# A nanobody on the helices of Vdis_0933

The starting design is a 120-residue nanobody set against a helical surface of its target, the UPF0147 protein Vdis_0933 from Thermoprotei.

Target sequence: MFLYLIINDCSAKRSFLVVKNMSSRQTPGLSRDETDERIKQALYYLTRVVQDMGIPRNIRRAASEAVRVLMDPNMSPGLKASTVISILDEALADPNMPLFSRVIFWQVISLLEQIKDSV

Starting design: QGQLVESGGGLVQPGGSLRLSCADAGDGFGSGDTAWYRQAPGKERELVARIFRTGYPRYADFVKGRFTISRDNAKSTLYLQMNSLKPEDTAMYYCARWTRRGRGSYTTYWGQGTRVTVSA

Predicted starting complex, target first:
Amino acid sequence: MFLYLIINDCSAKRSFLVVKNMSSRQTPGLSRDETDERIKQALYYLTRVVQDMGIPRNIRRAASEAVRVLMDPNMSPGLKASTVISILDEALADPNMPLFSRVIFWQVISLLEQIKDSV
Amino acid sequence: QGQLVESGGGLVQPGGSLRLSCADAGDGFGSGDTAWYRQAPGKERELVARIFRTGYPRYADFVKGRFTISRDNAKSTLYLQMNSLKPEDTAMYYCARWTRRGRGSYTTYWGQGTRVTVSA
Repeated sequence: MFLYLIINDCSAKRSFLVVKNMSSRQTPGLSRDETDERIKQALYYLTRVVQDMGIPRNIRRAASEAVRVLMDPNMSPGLKASTVISILDEALADPNMPLFSRVIFWQVISLLEQIKDSV
Repeated sequence: QGQLVESGGGLVQPGGSLRLSCADAGDGFGSGDTAWYRQAPGKERELVARIFRTGYPRYADFVKGRFTISRDNAKSTLYLQMNSLKPEDTAMYYCARWTRRGRGSYTTYWGQGTRVTVSA
């Protein structure tokens, strides 16, 4: 319903981009562009984990595996999302996982959960 | 509801091989991830290997290349090829399948187990 205001309604790092009124018969799935954007964002976050030598090796390995899955041209986006979520959940079961990396993994899972409905 | 049935266990001498199979009679196998666990008497159940529905296996450190996990989604069957068996591999071996229901929430299905005994 509302026109998307350029940046002025965004505060701090939190974006106001989530609220869009769409009067539509749109199906529940994401468009191809929206799906690609989620995958790109997930890759950005996971690559930062891979490169942060302050993060334990087992956590960086999980992020590296997830990156490989997201870049696999032979997997559908839904399969990519579900597989990466499984990898990250496995890492999140480690009680010694640093909080910073745990938050990042939850953010990636949240992004990818929007894709998984293409079962 | 799926039912997992393990087979292929038995008595084998050290250095021998066994191939475990886990057939899922239900129709949920292709949407779940799968694993083999084992439990020796008096010990806690431990992961042996897991493989996601898309592949991507991972092994416990004690496996050290001796076991190979694989799955055939068309046949709804999970496999564990066990080579170079040692007495410490003696245990009940269980098939597991799990499906994510939400964040941090899974439904897990277990088989009844197949016994593997490694002794001279």

Residues are numbered sequentially along each chain, not by an antibody scheme. In the nanobody's CDR2 loop, Phe52, Thr54 and Tyr56 cover a patch that includes target Val69, Leu79, Thr83 and Ile87, while Arg50 and Arg58 form salt bridges to target Glu90. CDR3 brings Arg100, Arg103 and Tyr106 to the area around target Asp89 and Glu113. From CDR1, Asp33 hydrogen-bonds to target Ser86.

All structures and effects here come from computer predictions of the interface, not from measurements. Each variant is built from and compared with the best design so far, called the working design.

## The loops around target Ser86 and Ile87

F52Y adds a hydroxyl to binder Phe52, which rests on target Ser86 and Ile87. The replacement is expected to reduce affinity. No reliable pose emerges, so the cause is unclear.

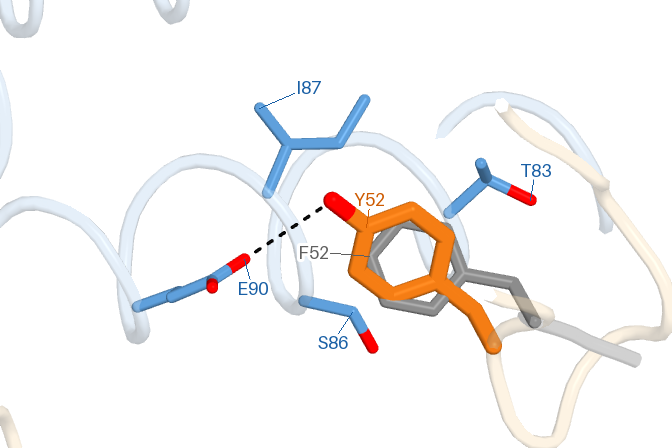
F52Y is shown with the old side chain in gray, the new one in orange, and target Thr83, Ser86, Ile87 and Glu90 in blue. In every panel, a dashed line is a polar contact in that particular model; the text counts only contacts that most of the models share.

F52R/R100Y replaces the same ring along with binder Arg100, which touches target Ile85 and pairs with Asp89 and Glu113. Predicted affinity falls sharply, and the nanobody cannot be placed with confidence. Lost aromatic packing, lost salt bridges or both could be responsible.

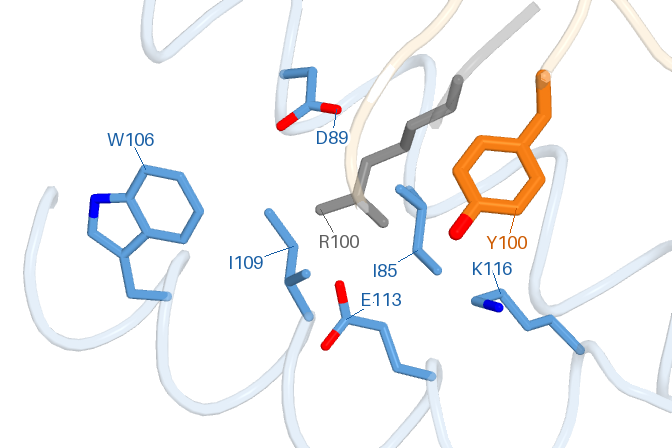
R100Y is laid onto the earlier pose, near target Ile85, Asp89 and Glu113.

R53Y/S105L changes binder Arg53, which grazes target Ser82, and binder Ser105, which has no stable contact. The pair is expected to enhance affinity and enters the working design. Tyr53 only brushes target Ser82, Ser86 and Lys116, and Leu105 finds no lasting partner, but the pose shifts. Binder Phe52 now reaches target Glu90, and binder Arg103 gains a salt bridge to target Asp89 and packing against Ile109. Binder Asp33 and Arg100 give up their bonds to target Ser86 and Glu113, respectively. The benefit may lie in this reseating, though neither replacement can be credited alone.

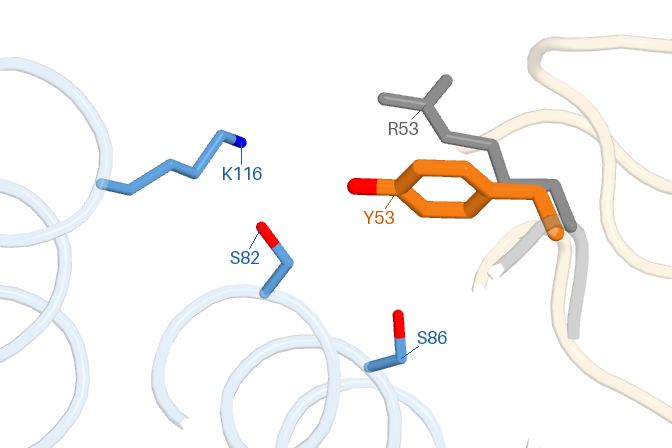
R53Y appears beside target Ser82, Ser86 and Lys116, with the old binder laid onto the new pose.

Y56E puts a carboxylate in place of binder Tyr56, which lies against target Glu65, Val69 and Thr83. A large reduction in affinity is expected, and no dependable pose results. Glutamate probably covers this patch poorly and may be repelled by target Glu65.

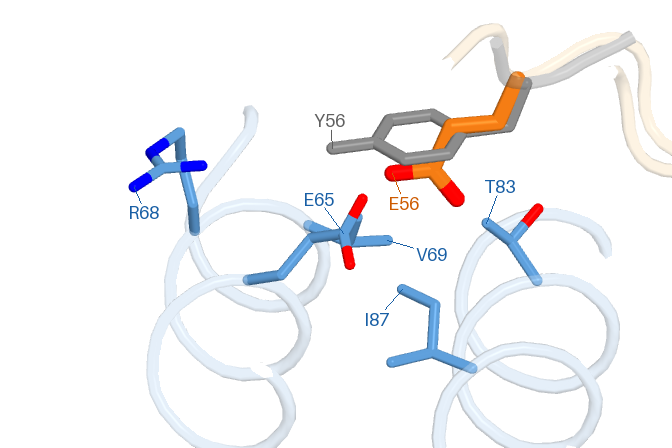
Y56E is overlaid on the earlier pose among target Glu65, Arg68, Val69, Thr83 and Ile87.

## The margins of CDR1 and CDR3

G28I gives a branched side chain to binder Gly28, which has no regular contact with the target. This is expected to reduce affinity. Ile28 makes none either, yet the nanobody moves: its Thr54 gains packing on target Thr83, while its Arg50 loses a salt bridge to target Glu65 and its Phe52 leaves target Glu90. Glycine may permit a loop shape that isoleucine resists.

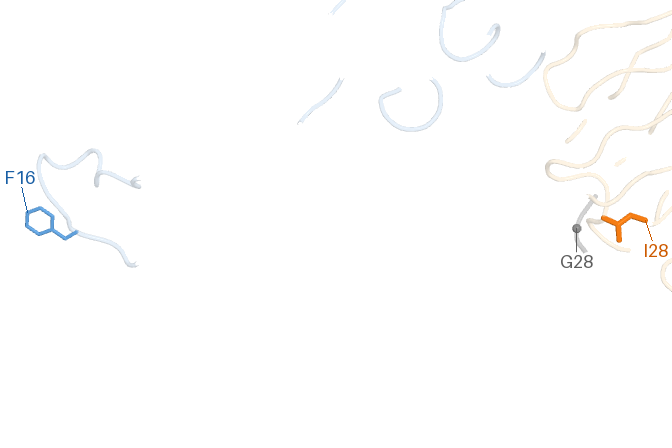
G28I is shown with target Phe16.

T99Y enlarges binder Thr99, another residue without a consistent partner. Expected affinity is essentially unchanged, and the working design keeps threonine. The tyrosine also makes no sustained contact, which may explain the indifference.

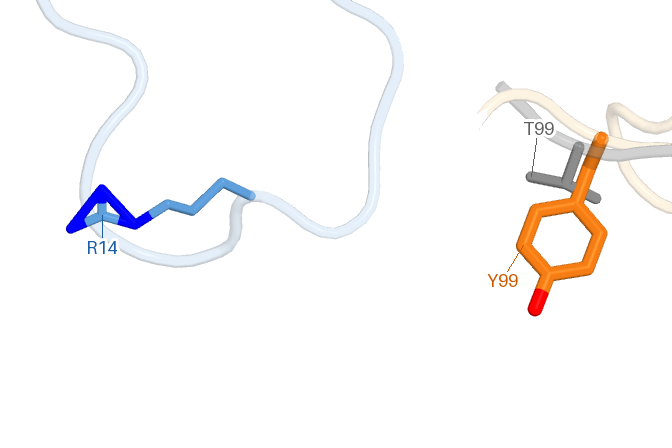
T99Y is shown with target Arg14.

## From target Thr83 to the acidic patch

In T54K/R58H, binder Thr54 starts out against target Leu79 and Ser82 with a hydrogen bond to Thr83, and binder Arg58 pairs with target Glu90. The variant is expected to reduce affinity greatly, and its placement is uncertain. Lysine may be too long for the threonine's site, while the shorter, mostly neutral histidine is unlikely to preserve the salt bridge.

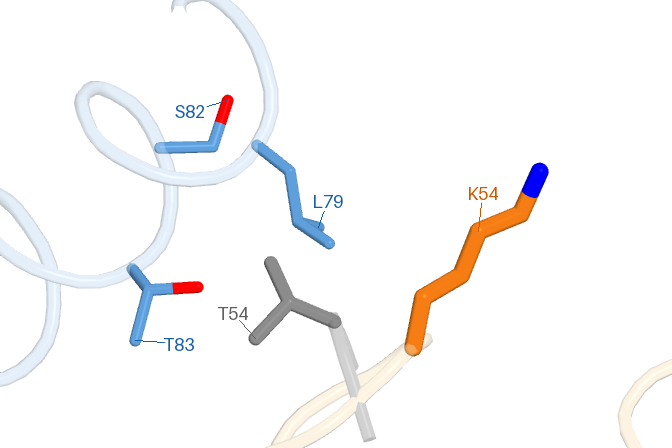
T54K is laid onto the earlier pose beside target Leu79, Ser82 and Thr83.

R100V/R103L removes two CDR3 charges. Binder Arg100 pairs with target Asp89, although it sits near the like charge of Lys116. Binder Arg103 bridges target Asp89 and Glu113 and lies along Leu92, Trp106 and Ile109. Affinity is predicted to drop steeply, with no trustworthy pose. A plausible reason is that hydrophobic side chains cannot compensate the target's carboxylates.

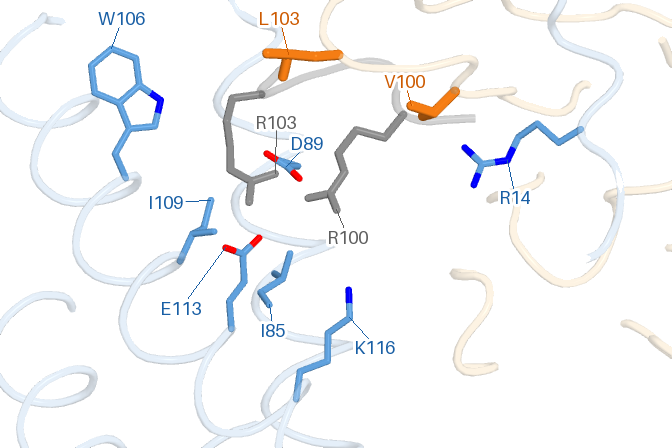
R100V/R103L is overlaid on the earlier pose near target Asp89, Trp106, Ile109, Glu113 and Lys116.

W98R exchanges binder Trp98, which has no persistent target contact, for arginine. It is expected to enhance affinity greatly and is carried forward. Arg98 lies against target Glu90 and forms a salt bridge with it. The pose shifts, parting binder Arg50 from target Glu65 and binder Thr54 from target Leu79, but the added charge pair apparently outweighs those losses.

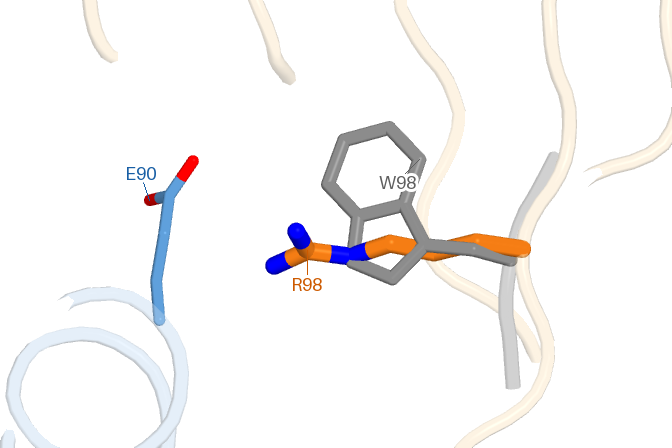
W98R is shown next to target Glu90.

R58T/R103L alters binder Arg58, now paired with target Glu65 and Glu90, and binder Arg103, still spanning target Asp89, Glu113 and their hydrophobic neighbors. The prediction is much weaker affinity, without a credible pose. Removing salt bridges from both loops is the likely cause, though their shares cannot be separated.

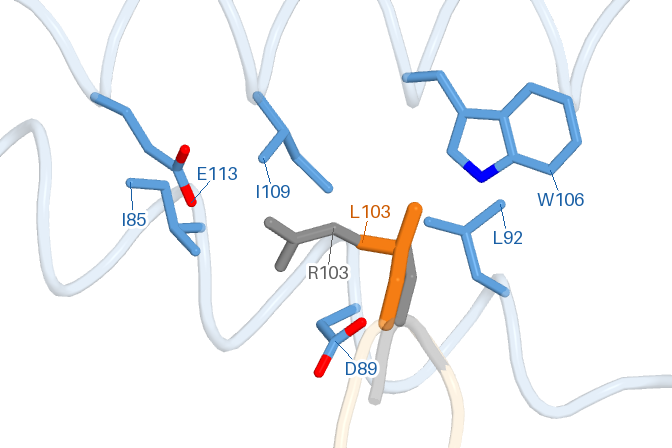
R103L is shown among target Asp89, Leu92, Trp106, Ile109 and Glu113.

R98A/R103F trims binder Arg98, the partner of target Glu90, and puts a ring at that same Arg103 site. This too is expected to reduce affinity substantially. Ala98 loses steady contact, and Phe103 merely skims target Asp89 and Trp106. Both positions lose their salt bridges, and aromatic bulk seems a poor substitute for arginine's reach and charge.

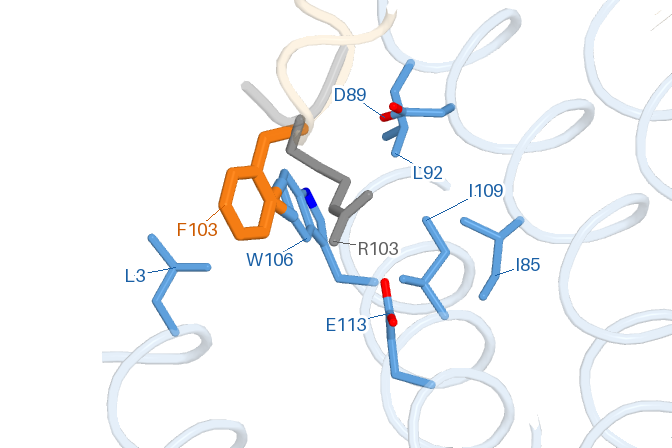
R103F is shown with target Asp89, Leu92, Trp106, Ile109 and Glu113.

## The helix from target Asp89 to Ala93

R50Y/G104Y replaces binder Arg50, salt-bridged to target Glu90, and binder Gly104, whose backbone hydrogen-bonds to target Asp89. A large loss of affinity is expected. Tyr50 has no stable partner, while Tyr104 settles on target Leu92 and Ala93. Binder Arg103 loses its packing against target Asp89 and Leu92, and binder Tyr56 its hydrogen bond to target Glu65. The ring at 104 may crowd Arg103, compounding the loss of charge at 50.

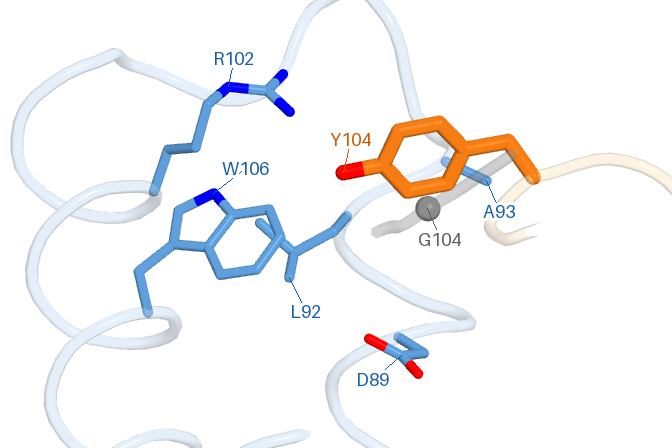
G104Y is shown near target Asp89, Leu92, Ala93 and Trp106.

Y106L changes binder Tyr106, which leans on target Glu90 and hydrogen-bonds to its backbone. Modelled affinity is much reduced. Leucine keeps the packing but cannot make that bond, a likely source of the penalty. Binder Tyr56 also loses its hydrogen bond to target Glu65, although binder Thr54 regains target Leu79 and binder Arg100 bonds to target Ser86.

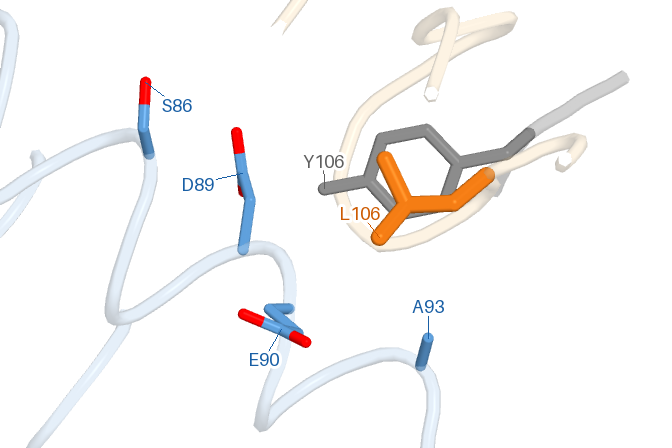
Y106L is shown with target Ser86, Asp89, Glu90 and Ala93.

Y106H puts a smaller, polar ring in the same tyrosine's place against target Glu90. Again, affinity is expected to fall markedly. His106 makes only glancing contact with target Asp89, Glu90 and Ala93. Binder Thr54 recovers target Leu79, but binder Arg103 lets go of target Asp89 and Leu92. Together, the two variants suggest that this site needs tyrosine's length and hydroxyl.

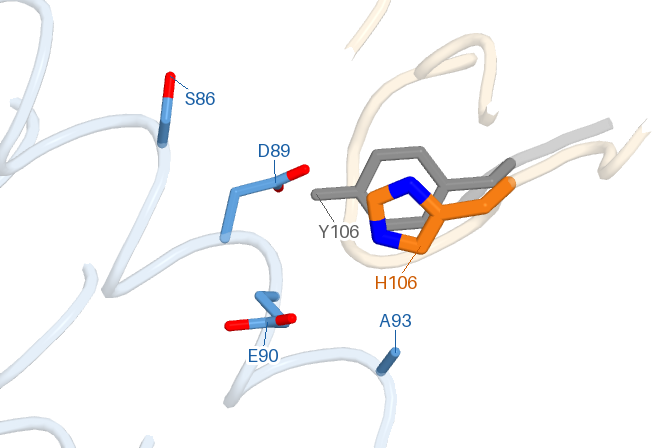
Y106H is shown beside target Ser86, Asp89, Glu90 and Ala93.

## CDR2 between target Glu65 and Glu90

F52Y/R58K involves binder Phe52, now resting on target Ser86, Ile87 and Glu90, and binder Arg58, paired with target Glu65 and Glu90. The combination is expected to enhance affinity, and both replacements join the working design. Tyr52 keeps the ring's contacts and adds a hydrogen bond to target Glu90, which is now Lys58's only salt-bridge partner. Binder Thr54 gains packing on target Leu79 and Thr83. Since F52Y alone is unfavorable in the starting design, its effect may depend on the intervening pose shifts or on Lys58.

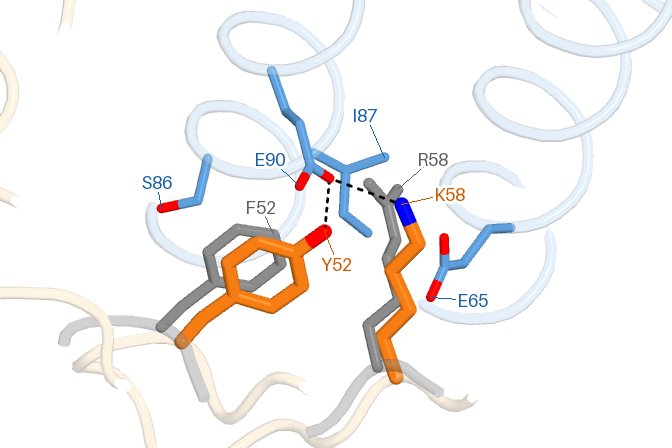
F52Y/R58K is shown with target Glu65, Ser86, Ile87 and Glu90.

K58R/G102R returns binder Lys58, paired with target Glu90, to arginine and replaces binder Gly102, which lightly touches target Asp89. The variant is expected to reduce affinity severely. Arg58 keeps the salt bridge and meets target Ala62, but approaches the like charge of target Arg61, while binder Arg102 finds no steady partner. In the shifted pose, binder Tyr106 gains a hydrogen bond to target Asp89, binder Thr54 loses packing on target Thr83, and binder Arg100 loses packing on target Asp89 and moves away from Lys116. Repulsion or lost glycine flexibility could contribute, but Arg58 is accommodated in earlier designs and neither edit is isolated.

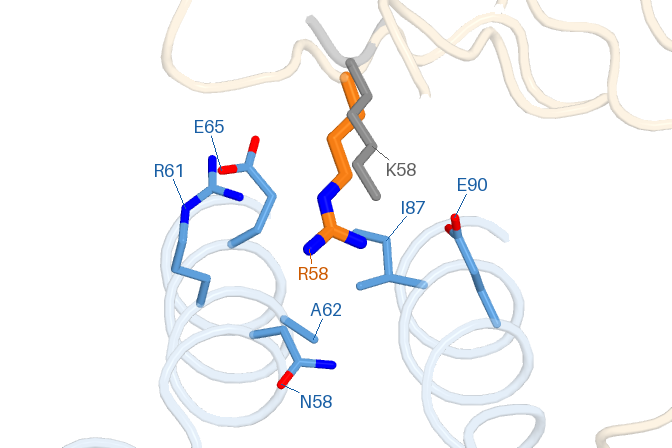
K58R is shown among target Arg61, Ala62, Glu65 and Glu90.

## The whole interface

The best design carries F52Y/R53Y/R58K/W98R/S105L. Its interface is confidently predicted, and its expected affinity is far above that of the start.

Final design: QGQLVESGGGLVQPGGSLRLSCADAGDGFGSGDTAWYRQAPGKERELVARIYYTGYPKYADFVKGRFTISRDNAKSTLYLQMNSLKPEDTAMYYCARRTRRGRGLYTTYWGQGTRVTVSA

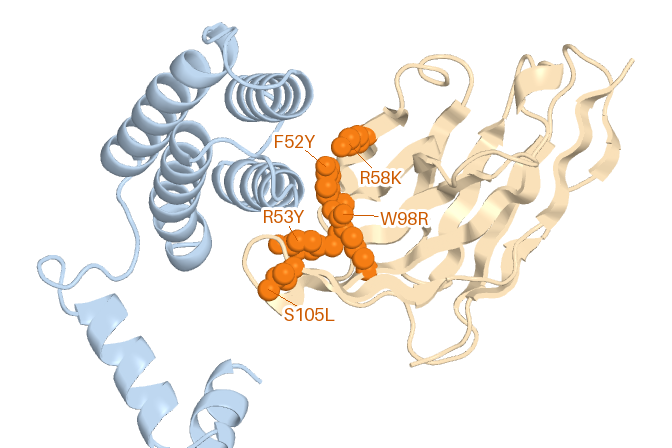
The final complex shows the target in pale blue and the binder in pale orange, with side chains that differ from the start as orange spheres.

The predictions favor a binder that meets this target's acidic residues with long, positively charged side chains. Binder Arg50, Lys58 and Arg98 converge on target Glu90, while binder Arg100 and Arg103 engage target Asp89. Arg103 also reaches target Glu113 and lies along Leu92 and Ile109. In the framework, binder Asp61 complements target Arg61.

Around these charges, the favored binder has tyrosines at 52 and 106 to pack against and hydrogen-bond with target Glu90, a compact threonine at 54 against target Thr83, and a tyrosine at 56 over target Val69. The predictions argue against trading the salt-bridging arginines for neutral residues, placing an acid at 56 or shortening Tyr106. They also favor keeping binder glycines 28, 102 and 104, although the evidence for the last two, as for most of the arginines, comes from paired replacements.